A phenylalanine on a helix of the target, a cation transporter, lay at the center of the site, between a run of mostly nonpolar helical residues and a set of strands bearing two lysines. Variants of an 84-residue helical minibinder were compared at this site. All structures and binding outcomes were predictions, with no experimental affinity data behind them.

Target sequence: MLENFFRTTYLIFNQIKVVHSIPGRLRLFVPNLSNVPEELKKYDDEVKKFILSKKGIKSVEYSYITNKILLYYDPNLISEKEILEWMNKVWKTVINHPELYQNKSLKEIEDNLEVFYDLIKKL

Starting binder sequence: SEDIKQWLRELKAMVGFMRAPLDAVARRFGETPDMRRVRRLFDDTLRLADRGIAGSEAGFDAAMEKFQQAFNLLKAIVEEAERQ

Here is the predicted structure of the unmutated complex.
């Protein structure tokens, strides 16, 4: 009973929230983004490259201090709903697979990026 | 925006629903200092959420942070107690 309650509350809380939205421009709040380990922050260029690989996304900026993402997109290619669904799947994969980056060397993390990409592609 | 205010109302509802589980945890494992801290963090969440609903952007950020702290602490308390 308590286990299901905690799981449900955790899932609801960790959904990405829309802070502001107009066609083509989306500002999001990502719960727990500030808790990303410091050693992973050096991969920001690869993270941005991955996000930009999603068709329709034009640019992305985010802050580990504010837990916010600013994203520009082509609304003719992708909708706000599609972005949120995809971003939530990506974020859930990150928080559910700490074994891919916690207590790992930089080499091991680099090797695990392909595993991570494969998990996201199956989404 | 209205999406932020609606989310903060949902956050307040989640805090409200935590009362019975909190009481159940306290009855089973005791009203420890950590449990009192969880309660204070949820009380802070409600206060800060109200500031965010009234228009404070800082209130939204702080409410989310306090809820996160409270929930993670409560989860740790339950996990430790279940090891016993």

That phenylalanine, target F13, initially met binder W7 and L11 from helix 1 and M64, F67 and Q68 from helix 3. Each variant was made from, and compared with, the best design so far, called the working design.

Taken alone, M14T was predicted to make the binder hold the target less tightly. In helix 1, M14 had rested against target I12, which the shorter threonine may have been unable to reach. The variant could not be placed reliably on the target and was set aside.

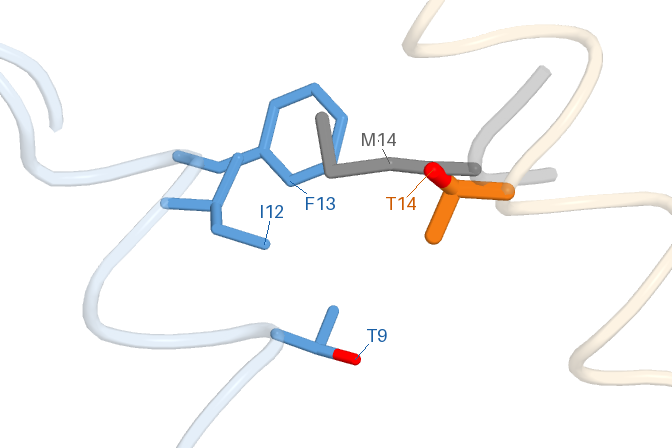
Binder edit M14T, with the old side chain in gray, the new one in orange and target T9, I12 and F13 in blue. Only one of the repeated predictions is pictured each time, with dashes for its possible hydrogen bonds; the text goes by what most predictions agree on, which may be fewer bonds.

In the F60Y variant, modelled recognition of the target was poorer. F60, in helix 3, had lain against the ring of target F29. Tyrosine adds a hydroxyl that is costly to bury without a partner, but no dependable complex emerged to show whether that applied here. The edit was not kept.

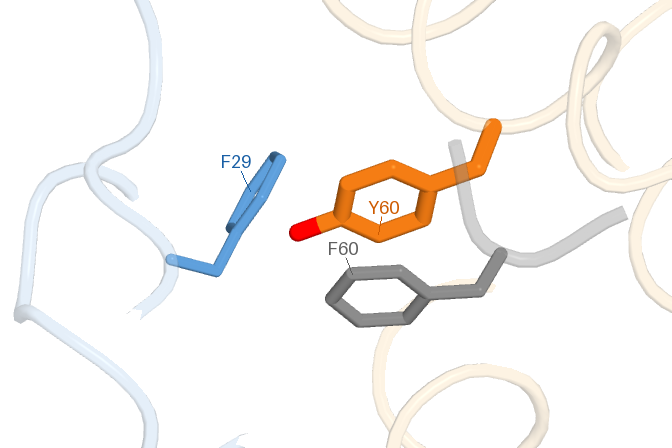
Binder edit F60Y beside target F29.

Predicted binding worsened with F60N/F67G, and the pair was dropped. It removed two rings from helix 3, one that had met target F29 and another that had covered target T9 and F13, and left the binder's position uncertain. Lost nonpolar surface was a likely cause, although the two effects could not be separated.

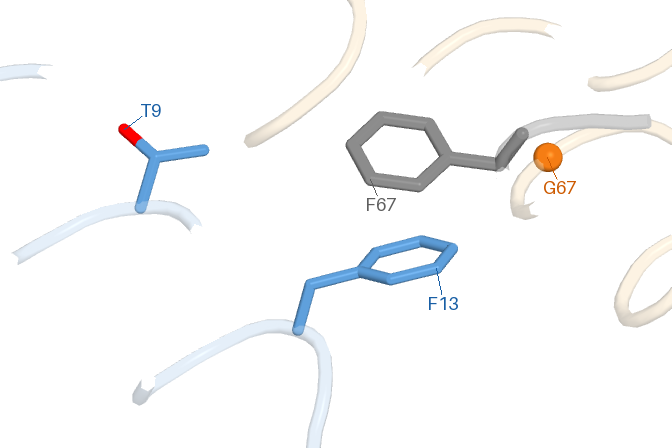
Binder edit F67G beside target T9 and F13.

Our calculations indicated that Q68V disfavored complex formation, so glutamine stayed. From helix 3, Q68 had touched target F13 and hydrogen-bonded to both the backbone and side chain of target N32. A valine side chain can make neither bond, which may explain why no clear binding mode was found.

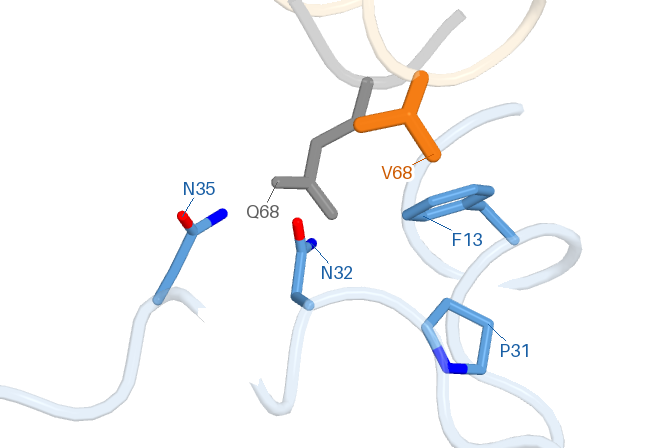
Binder edit Q68V with target F13, P31, N32 and N35.

On its own, F71I was expected to loosen binding and was rejected. The F71 ring in helix 3 had nestled among target F6, T9 and Y10. The variant's placement was unresolved, but isoleucine, though hydrophobic, probably lacked the broad face needed to span those residues.

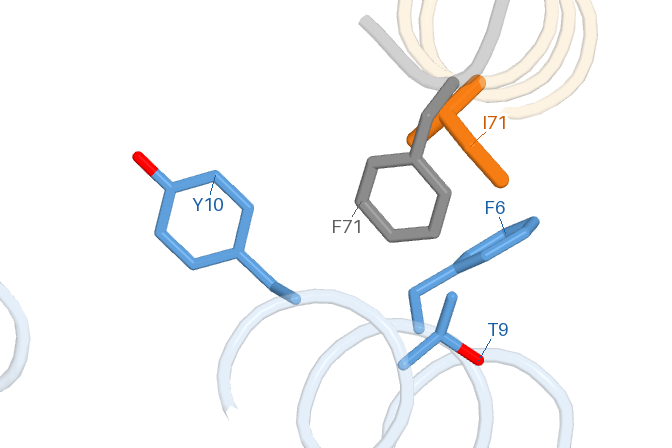
Binder edit F71I with target F6, T9 and Y10.

In the L11M/F60Y variant, predicted recognition was better, and it became the working design. M11 in helix 1 kept leucine's contact with target F13, while Y60 retained target F29 and hydrogen-bonded to target K68. Binder S1 and D3 gained contacts along target K17, V18 and V19, whereas binder W7 and M14 left target I12 and binder P21 left target F5. Since F60Y alone had fared worse, the flexible methionine may have allowed a seating that suited tyrosine, though L11M was not tested alone.

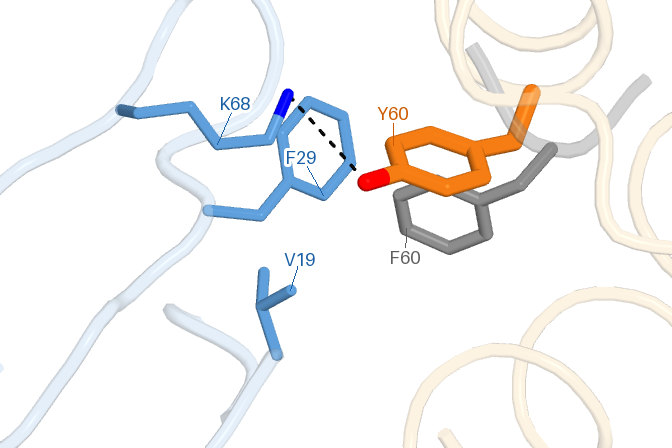
Binder edit F60Y with target V19, F29 and K68.

With D3T, computed binding worsened sharply, and aspartate was retained. Near the start of helix 1, D3 had formed a salt bridge with target K17 and a hydrogen bond to the backbone of target V18. Neutral threonine could not replace the charge pair, a plausible reason that the variant found no reliable position.

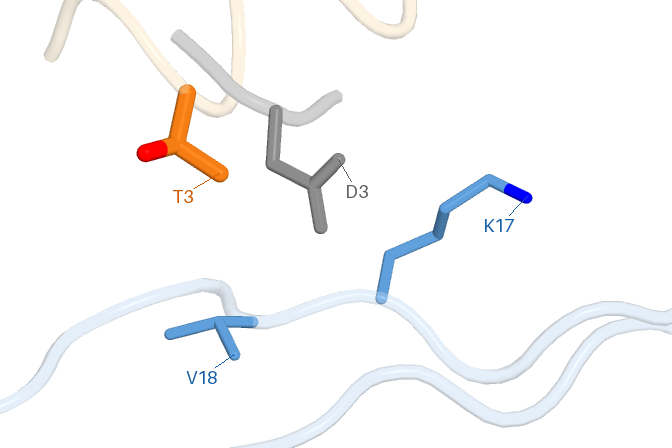
Binder edit D3T beside target K17 and V18.

Applied to the current working design, M14T was calculated to favor complex formation and was carried forward. Here M14 had touched target F5, T9 and F13, while T14 met only F13. Binder P21 gained target L2, and binder D61, M64 and Q68 lost contacts with target N67, N32 and Y10, respectively. These contacts did not explain the gain. Because the same edit had hurt the starting design, its effect apparently depended on its surroundings, perhaps on M11 one turn away.

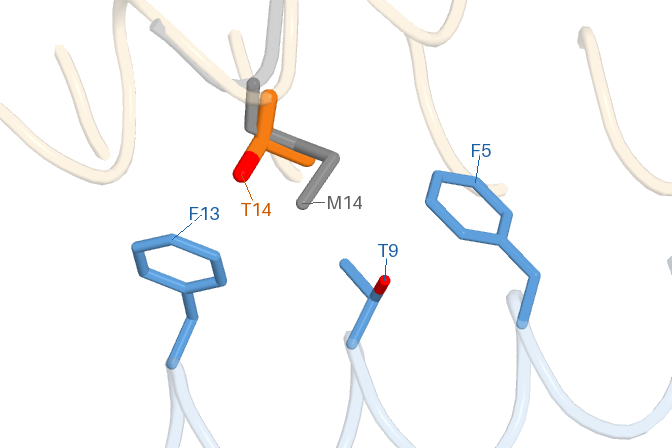
Binder edit M14T with target F5, T9 and F13.

The K75N variant was predicted to bind far less tightly than the working design and was discarded. K75, in helix 3, had leaned on target F6. Lysine offers an aromatic ring both a long hydrocarbon stem and a positive charge, and losing these may have left the short, polar asparagine unable to support a well-defined complex.

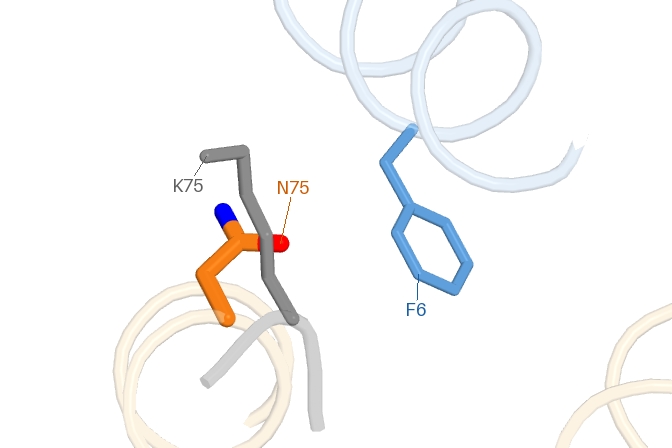
Binder edit K75N beside target F6.

In the E10R variant, modelled recognition was better, and the edit joined the working design. Both side chains reached from helix 1 to target F13, and no other contact changed, so the contacts alone gave no reason. One possibility is that arginine's flat, positive end suited the electron-rich ring better than a carboxylate did.

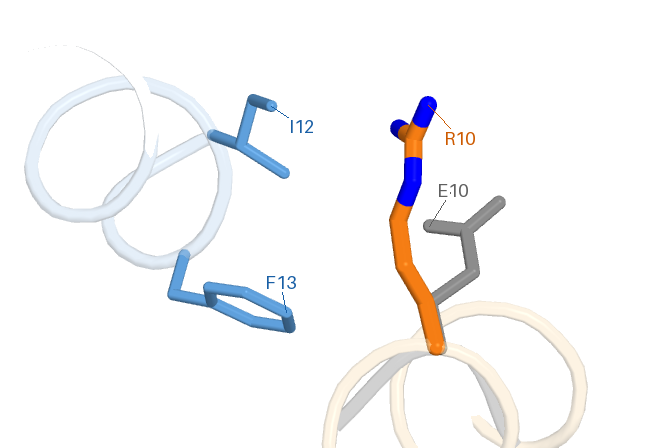
Binder edit E10R beside target I12 and F13.

Predicted binding worsened with Y60W, so tyrosine stayed. The larger ring kept target F29 but exchanged target K68 for V19. Nearby, binder E57 moved its salt bridge from target R27 to K68, and binder D61 lost its bridge to K68 while meeting target F29. Tryptophan's bulk may have forced a less favorable arrangement of these charges.

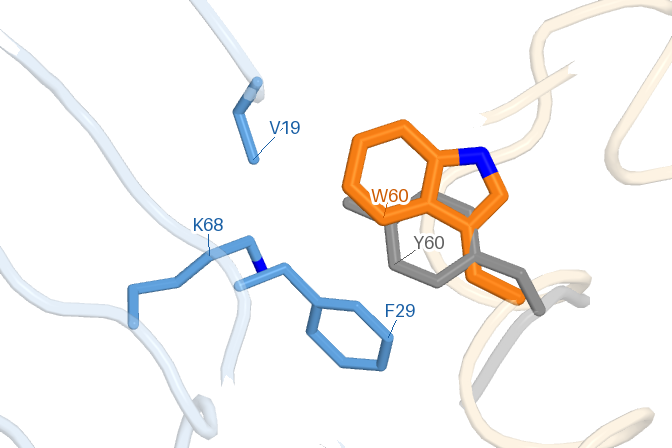
Binder edit Y60W with target V19, F29 and K68.

Our calculations indicated that I4K strongly disfavored complex formation, and it was not adopted. I4, in helix 1, had lain across target K17 and V19. No trustworthy model of the new complex was obtained, but lysine would presumably have put a charge on a nonpolar patch, next to the like charge of target K17.

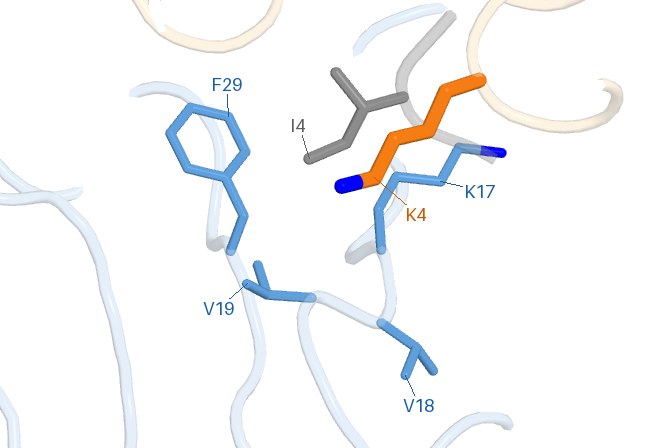
Binder edit I4K with target K17, V18, V19 and F29.

Taken alone, S1I was expected to weaken binding greatly, and serine was kept. At the binder's N-terminus, S1 had hydrogen-bonded to the backbone of target V18 and touched target V19. Isoleucine only grazed both, and a new contact between binder M64 and target N32 evidently did not compensate. A small polar residue seemed better suited to this strand.

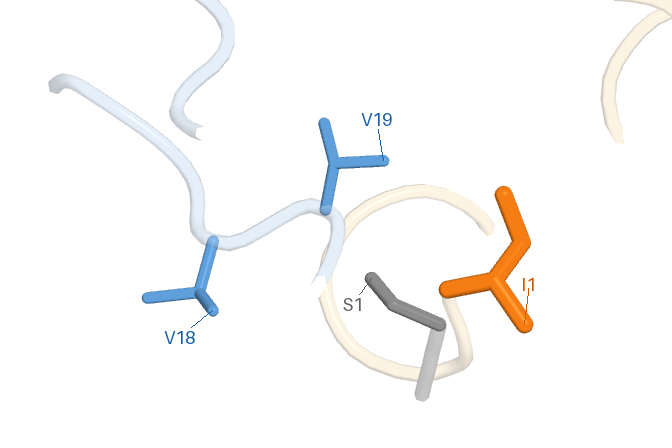
Binder edit S1I beside target V18 and V19.

In the D61E variant, predicted recognition was essentially intact, leaving the working design unchanged. The longer acid in helix 3 preserved the salt bridge to target K68 and traded a hydrogen bond with target N67 for contact with target F29. The exchange appeared to be roughly even.

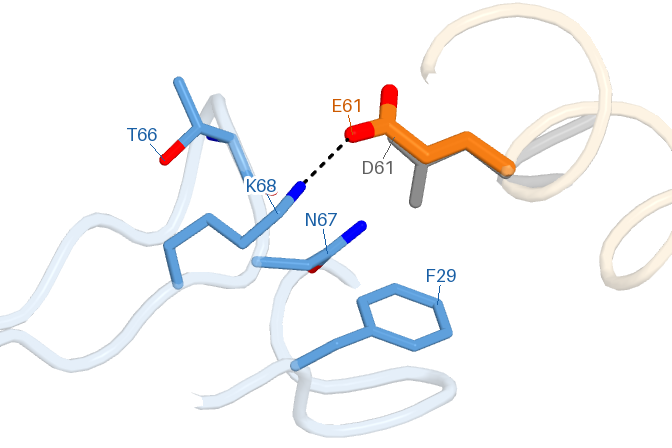
Binder edit D61E with target F29, T66, N67 and K68.

Computed binding improved with M64A, which was carried forward. M64 had contacted target F13 and P31, whereas A64 kept P31 and hydrogen-bonded through its backbone to target N32. Binder I4 gained target F29, binder F17 gained target F5, and binder W7 moved its hydrogen bond from the backbone of target F13 to that of I12. Binder Q68 lost its bond to N32. The small side chain may have let helix 3 settle closer to the target loop.

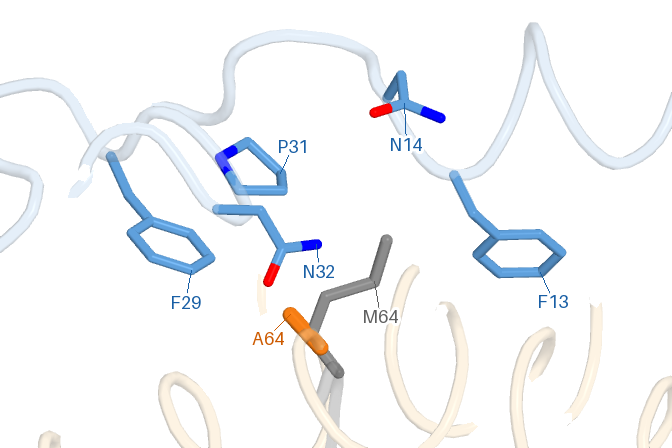
Binder edit M64A with target F13, N14, F29, P31 and N32.

W7R was calculated to disfavor complex formation strongly and was rejected. From helix 1, W7 had fitted among target F13, K17, F29 and P31 while hydrogen-bonding to the backbone of target I12. The variant could not be positioned with confidence. Arginine probably filled this largely nonpolar pocket poorly and brought a positive charge near target K17.

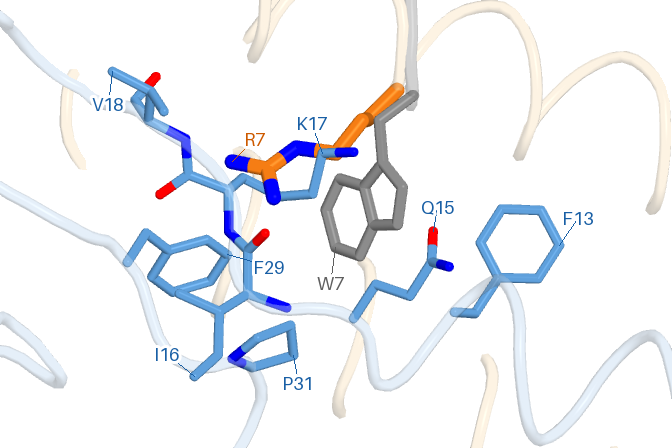
Binder edit W7R, laid onto the earlier design's pose, with target residues including F13, K17, F29 and P31.

By itself, E65G was predicted to leave binding about as tight as before, and the working design stood. This helix 3 position bonded to target N32 through its backbone, which glycine did as well. The glutamate side chain therefore seemed dispensable, although binder I4 lost its contact with target F29.

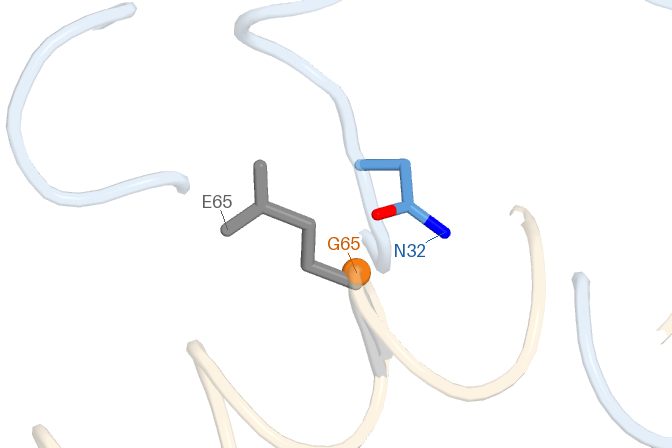
Binder edit E65G beside target N32.

In the W7N variant, modelled recognition was far poorer, and tryptophan remained. Asparagine can donate a hydrogen bond, as W7 did to target I12, but is much too small to span target F13, K17, F29 and P31. As with arginine, no convincing complex resulted, suggesting that the pocket needed the large ring itself.

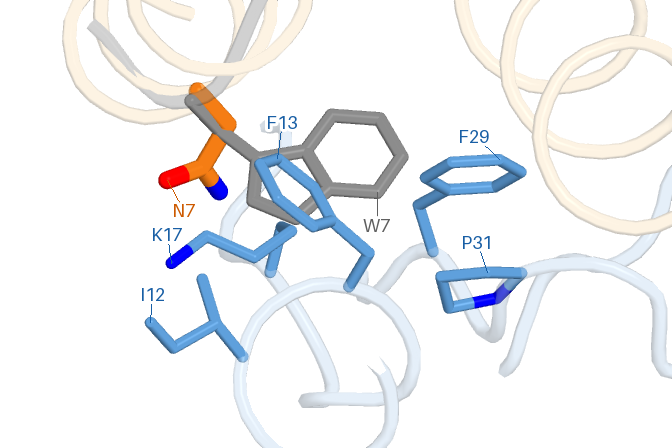
Binder edit W7N with target I12, F13, K17, F29 and P31.

The best design overall carried E10R/L11M/M14T/F60Y/M64A. It was predicted to bind far better than the starting design, and its interface was modelled with confidence.

Final binder sequence: SEDIKQWLRRMKATVGFMRAPLDAVARRFGETPDMRRVRRLFDDTLRLADRGIAGSEAGYDAAAEKFQQAFNLLKAIVEEAERQ

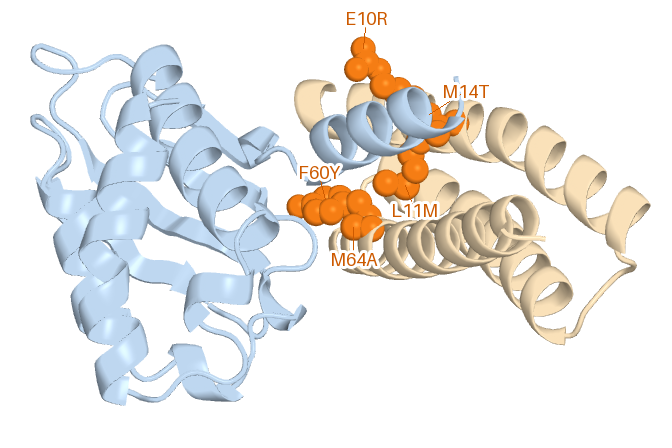
The final complex, with the target in pale blue, the binder in pale orange and side chains that differ from the start as orange spheres.

The predictions favored a binder that surrounded target F13, with tryptophan at binder position 7 filling the adjacent pocket and R10, M11, T14 and F67 against the ring. Along the target strand from K17 to V19, they favored a small polar residue at binder position 1, an acid at 3 and a branched hydrophobic residue at 4. Over target F6, they preferred an aromatic ring at binder position 71 and a long lysine at 75. Near target N32, alanine suited binder position 64, and glutamine was preferred to valine at 68, although its final partner was target N14. Binder Y60 covered target F29 and K68, with either acid tolerated at 61.

The changes to avoid, by these predictions, were a positive charge at binder position 4 or 7, loss of the acid at 3, hydrophobic bulk at 1, tryptophan at 60, a short polar residue at 75 and removal of interface rings. Tyrosine at 60 and threonine at 14 were favored only in designs that also carried M11, so both were best judged together with their neighbors.